Mutations in a minibinder against a Chitinophagaceae YceI family protein

The binder covers two neighboring patches on its target, a YceI family protein from Chitinophagaceae. One is a loop between strands that exposes a phenylalanine, with an isoleucine close by, and the other is a largely polar helix and the loop leading into it. The 65-residue minibinder meets this surface with its second and third helices.

Target sequence: MLKRLLIPALIFCVANRCLAQKYTPVPSESVVEFKVKNFGINVGGNFGEIEGHIVFSAQQLQNAVFDVKIKAESLHTGINQRDNHVRSDDFLDVAKFPYMYFVSTKVTRSTNSAYLYVFGKLTIKDVTKEISFPFKATPQNGDMIFEGEFSLNRRDYHVGKGSLTMGDIVKVNLRVKAKASP

Starting binder sequence: DPKEAGMQKAAAFLVEKAKEGDKITPELSKLFLQMAREVIEEVGGVTEEQLKGIYEYAKKLVASQ

All structures and effects on binding described here are computed, not measured. Each variant is made from and compared with the template, the best design so far, which is initially the starting binder.

L61E replaces a leucine in the binder's third helix that rests against target Q81 and H85. Binding under this mutation is predicted to be severely impaired, and no reliable bound arrangement emerges. A carboxylate is probably a poor substitute for a nonpolar side chain where the partners shield it from water.

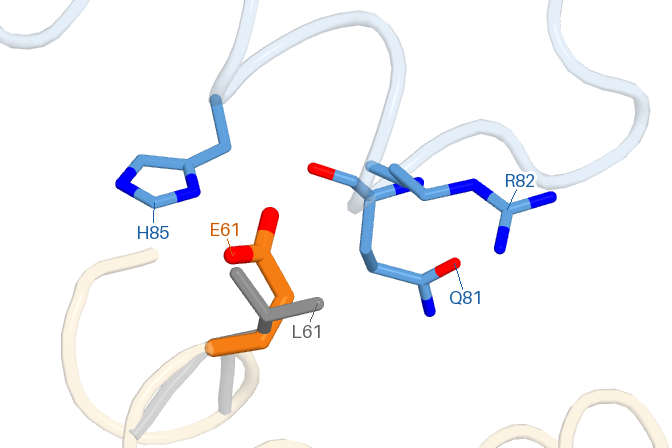
L61E laid onto the template's pose near target Q81, R82 and H85, with the old side chain gray, the new one orange and target residues blue. Dashes in these pictures mark polar contacts in a single prediction; only those that persist from model to model count as bonds in the text.

Q34D+E42L alters the second helix, where binder Q34 grazes target I79 and binder E42 lies against target I41. The pair is predicted to destabilize the complex greatly, leaving its geometry uncertain. Either a charge near I79 or the loss of a polar tip at binder position 42 could be responsible.

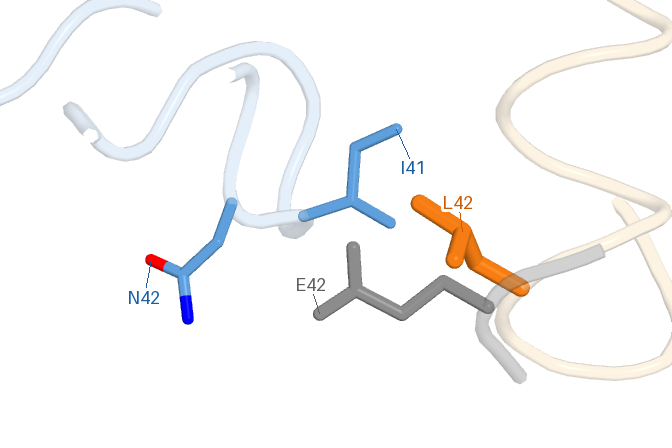
E42L beside target I41 and N42.

E27K+G53V changes binder E27, in slight contact with target Q81, and binder G53, in slight contact with target F39. The predicted effect is strongly unfavorable, with no dependable docking. Valine may crowd F39 where glycine leaves room, although the charge reversal could also contribute.

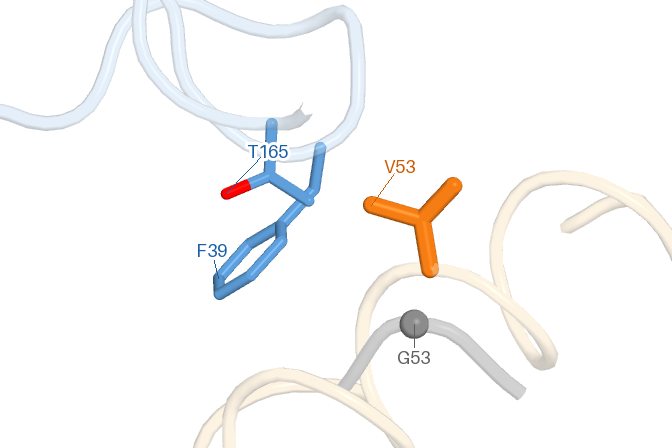
G53V with target F39 and T165.

E42F+L61E removes the binder glutamate beside target I41 and the leucine beside target Q81 and H85. Modelled binding is heavily impaired, and the binder cannot be placed with confidence. L61E does this alone, so the variant reveals little about the phenylalanine.

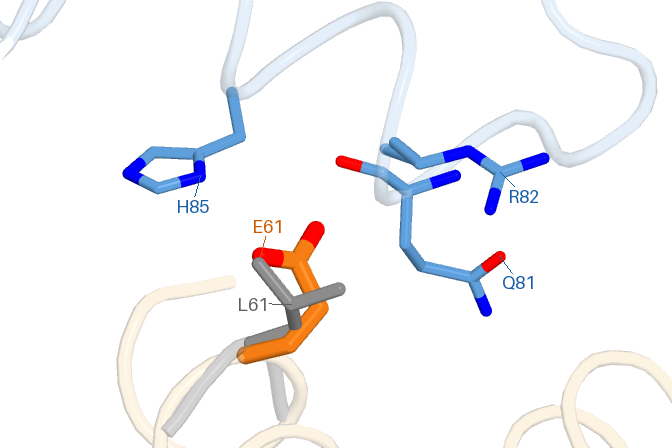
L61E from this variant, laid onto the template's pose near target Q81, R82 and H85.

E38I replaces the binder glutamate that forms a salt bridge with target R82. The computed complex is greatly destabilized and has no well-defined arrangement. Isoleucine cannot pair with arginine, which suggests that this charge pair helps hold the second helix in place.

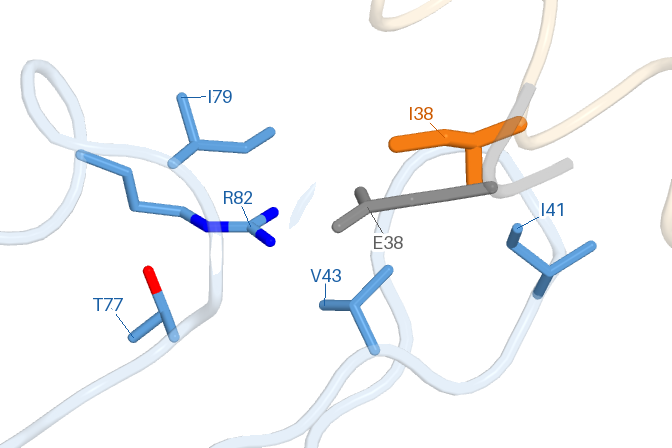
E38I among target I41, V43, T77, I79 and R82.

I54F puts an aromatic ring in place of the binder isoleucine that sits against target F39. The prediction is very unfavorable, and the binding mode is unresolved. The space beside F39 may suit an aliphatic side chain but be too tight for a second rigid ring.

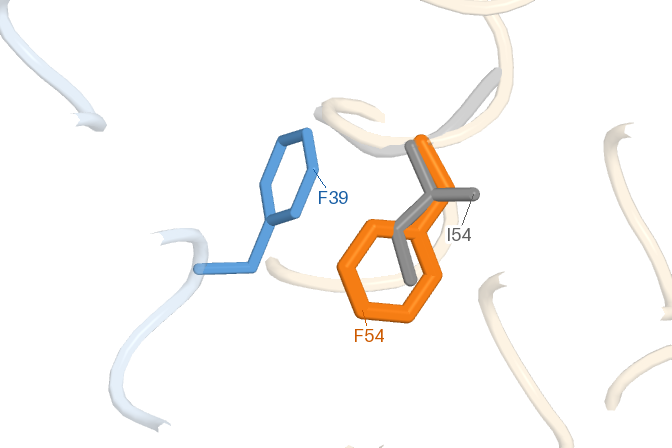
I54F laid onto the template's pose beside target F39.

Y57Q+L61V changes adjacent turns of the third helix. Binder Y57 touches target F39 and H85 and hydrogen-bonds to the latter, while binder L61 meets target Q81 and H85. Predicted binding is badly impaired, with no trustworthy placement. Both replacements are smaller and plausibly leave this face underpacked, but their effects cannot be separated.

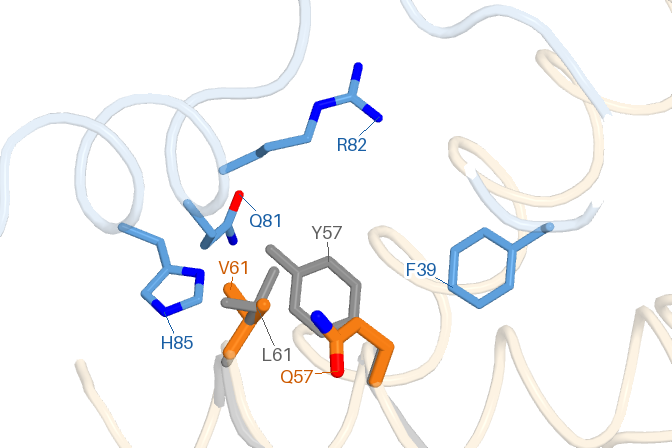
Y57Q+L61V laid onto the template's pose near target F39, Q81, R82 and H85.

E27S+V39L alters binder E27, which brushes target Q81, and binder V39, which lies against target I41. The combination is predicted to destabilize the complex sharply, and no clear bound structure results. Leucine may be too long for the fit against I41, though E27 is also lost in the unfavorable E27K+G53V and may matter more than its light contact implies.

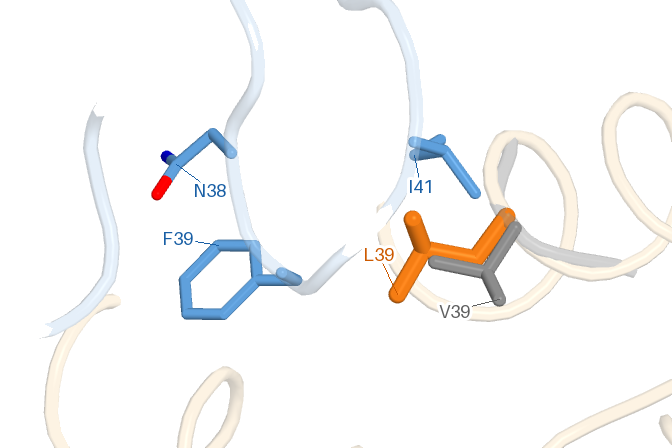
V39L laid onto the template's pose near target N38, F39 and I41.

L31I+E42S changes binder L31, set against target Q81, and binder E42, set against target I41. It has essentially no predicted effect, and the template is retained. Each new side chain keeps its predecessor's partner. Position 31 appears to tolerate an isomer of leucine, and position 42 seems not to need a negative charge.

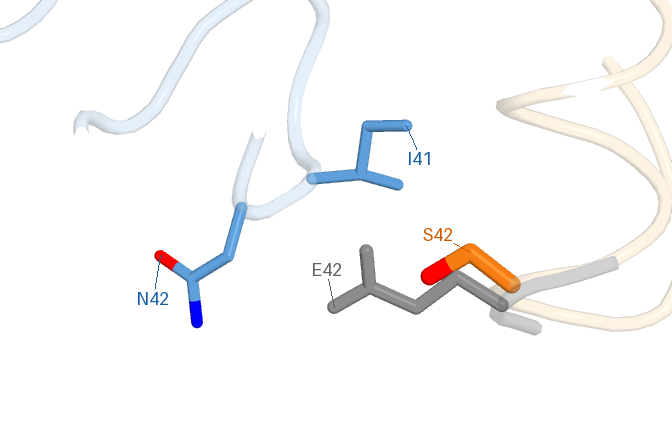
E42S beside target I41 and N42.

E42Q converts the binder carboxylate next to target I41 into an amide. Binding is predicted to improve, and this variant becomes the template. Binder Q42 keeps the I41 contact, also touches target N42 and hydrogen-bonds to its backbone. Glutamine has the reach of glutamate but can donate a hydrogen bond, which likely explains the gain and why the shorter serine brings none.

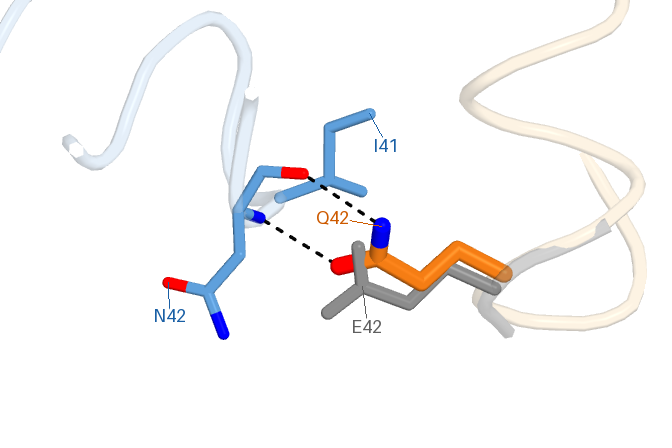
E42Q beside target I41 and N42.

V43K+I54L changes binder V43, which only skims target I41, and binder I54, which abuts target F39. The pair stabilizes the modelled complex, and both mutations join E42Q in the template. K43 now lies firmly against I41, and L54 maintains the F39 contact. Lysine's long hydrocarbon stem probably covers I41 better than valine does, although leucine may contribute as well.

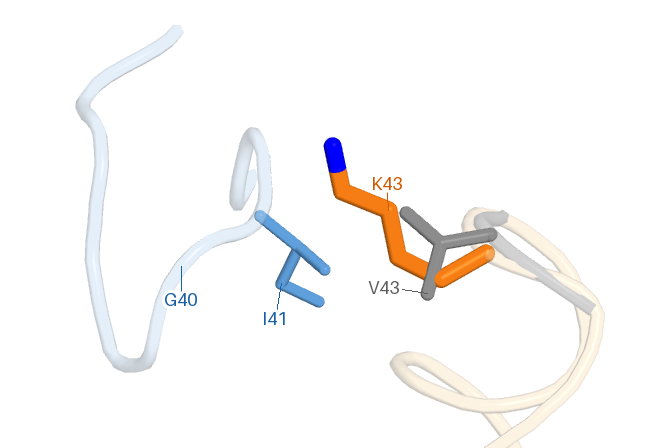
V43K beside target G40 and I41.

Y57Q+L61F replaces the binder tyrosine spanning target F39 and H85 and the leucine against target Q81 and H85. The computed effect is strongly unfavorable, and the binder has no reliable position. Extra bulk at 61 does not make up for losing the ring at 57 and may itself be harmful. Y57Q is never tested alone, so its share is uncertain.

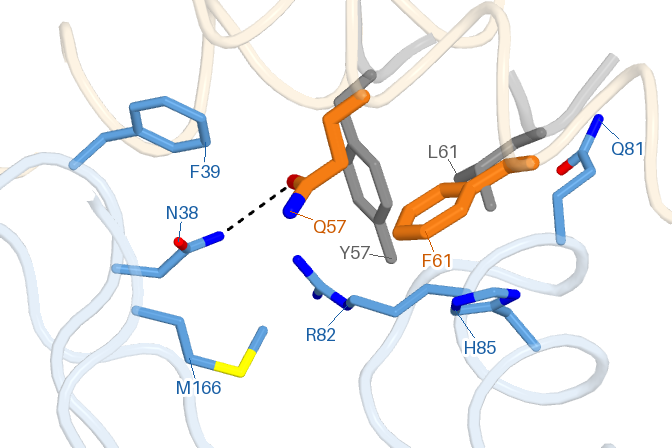
Y57Q+L61F near target N38, F39, Q81, R82, H85 and M166.

K43T shortens the binder lysine that lies along target I41. Binding is predicted to be greatly impaired. Threonine hardly reaches I41, and neighboring binder Q42 loses its packing against target N42. Like valine, threonine is short and branched near the backbone, so length at position 43 appears to support both its own contact and its neighbor's.

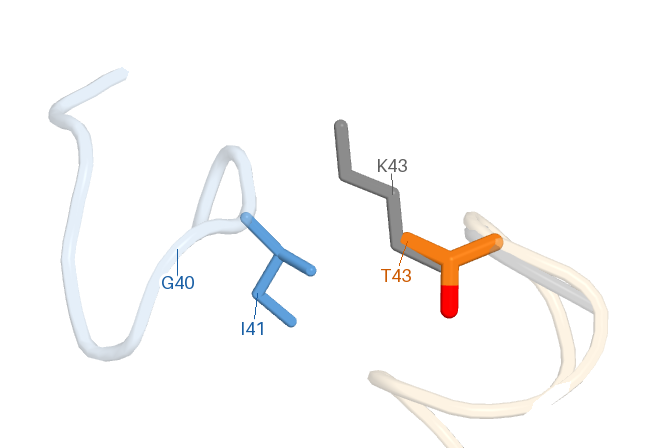
K43T beside target G40 and I41.

L54A+L61R removes the binder leucines that contact target F39 and target Q81 and H85, respectively. The variant is predicted to destabilize the complex severely, and no credible docking remains. Alanine would cover little of F39, while arginine would bring positive charge close to target R82. Either could account for the loss.

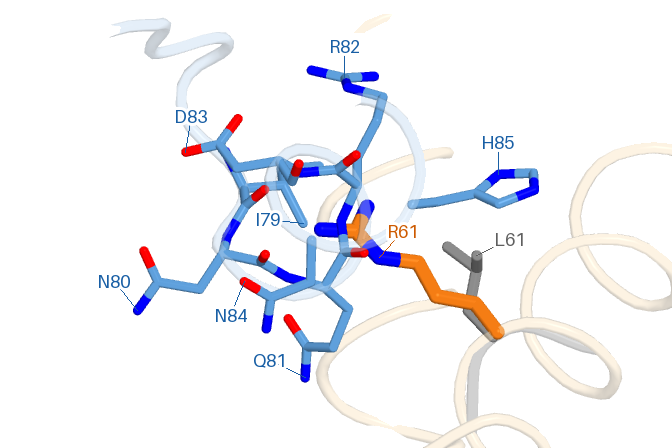
L61R laid onto the template's pose near target I79, N80, Q81, R82, D83, N84 and H85.

M35L+V62L changes binder M35, in marginal contact with target I79, and binder V62, which has no consistent target contact. The prediction is favorable, and both mutations enter the template. L35 settles against I79, and L62 lightly touches target Q81. Binder Q65, in the terminal loop, now lies against Q81 and hydrogen-bonds to its backbone and to target N84. Meanwhile binder Y57 loses its packing and hydrogen bond with target H85, and binder L61 shifts from target Q81 to R82. The gain plausibly comes from better nonpolar packing at I79 and a reseated binder terminus, but neither mutation can be credited alone.

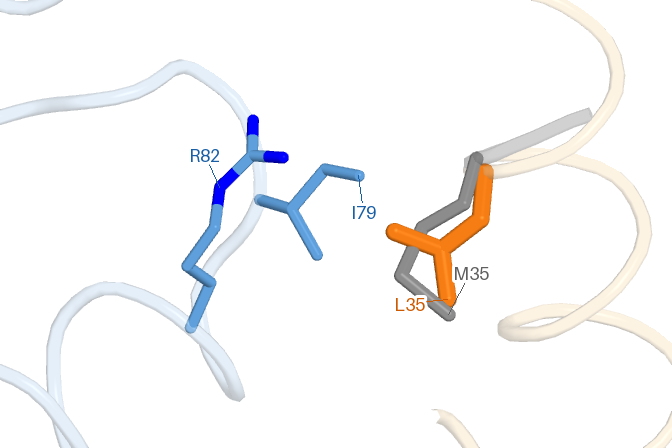
M35L beside target I79 and R82.

L31F+L61F enlarges binder L31, against target Q81, and binder L61, now against target R82 and H85. Predicted binding is heavily impaired. F31 contacts target I79, Q81 and R82, F61 contacts target Q81, N84 and H85, and binder Y57 regains its interactions with H85. However, binder Q65 loses its hold on Q81 and N84. The rings appear to displace the terminus, at a cost that their broader contacts do not repay.

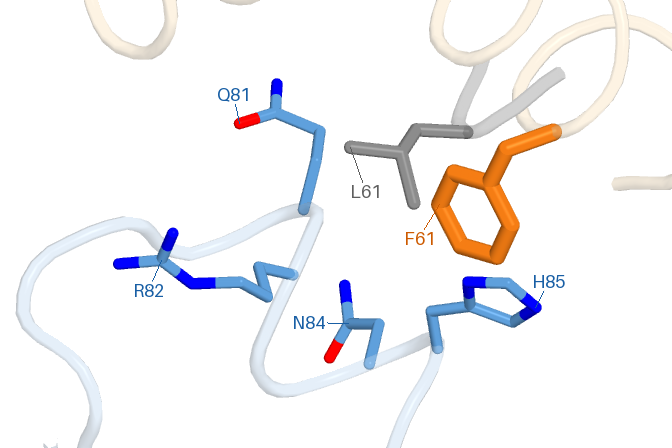
L61F near target Q81, R82, N84 and H85.

L61Y alone replaces the binder leucine against target R82 and H85. It greatly destabilizes the computed complex. Y61 contacts target Q81 and H85, and binder Q65 again loses its packing and hydrogen bonds. A ring at 61 thus seems sufficient to dislodge Q65. Since charged and smaller replacements also occur only in unfavorable variants, this position likely depends on both the size and the nonpolar character of leucine.

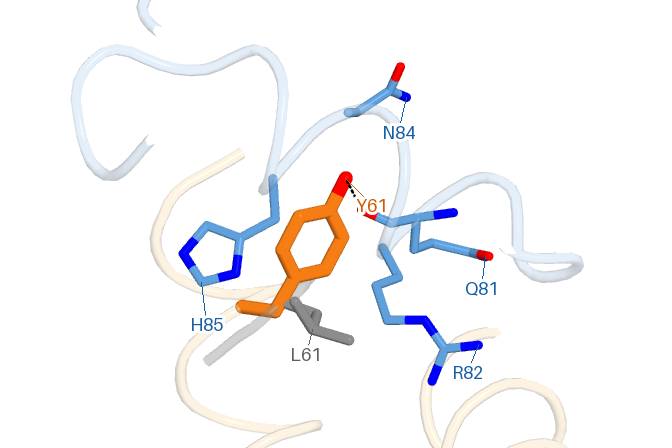
L61Y near target Q81, R82, N84 and H85.

The best design overall carries M35L+E42Q+V43K+I54L+V62L. It is predicted to bind far better than the starting binder, and its interface is modelled with confidence. In that structure, binder K43 also hydrogen-bonds to the backbone of target G40, and binder Q34 rests against target I79.

Final binder sequence: DPKEAGMQKAAAFLVEKAKEGDKITPELSKLFLQLAREVIEQKGGVTEEQLKGLYEYAKKLLASQ

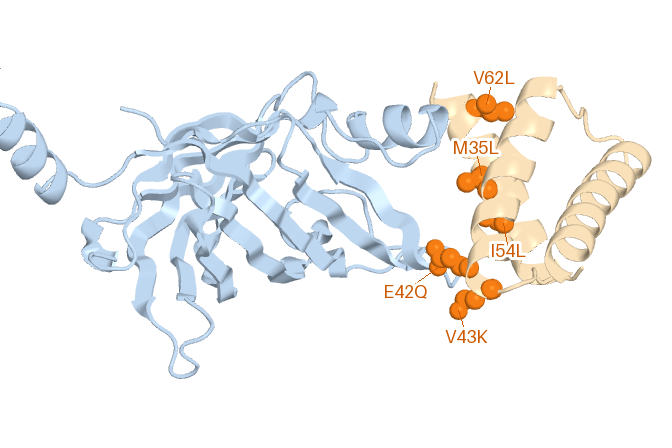
The whole final complex, with the target pale blue, the binder pale orange and side chains that differ from the start as orange spheres.

The predictions favor a binder that fits closely around the target's exposed nonpolar side chains and hydrogen-bonds to the backbone beside them. Target F39 is covered by an aliphatic residue at binder position 54 and by binder Y57, while binder Q50 bonds to its backbone. Target I41 is covered by binder V39 and by long side chains with polar tips, Q42 and K43, which reach the backbone of target N42 and G40. At the helical patch, the predictions favor an acidic residue at binder position 38 opposite target R82, leucine at 35 against target I79, leucine or isoleucine at 31 against target Q81, and leucine at 61 against target R82 and H85, with room for binder Q65 to bond to target Q81 and N84.

Single mutations argue against removing the salt bridge at binder position 38, shortening 43, placing a ring at 54, or placing a ring or negative charge at 61. Evidence from paired mutations is less certain, but it cautions against enlarging binder G53 or V39, replacing E27 or Y57, and putting large hydrophobic residues at 42. On this surface, the predictions favor matched size and well-placed polar groups over added bulk.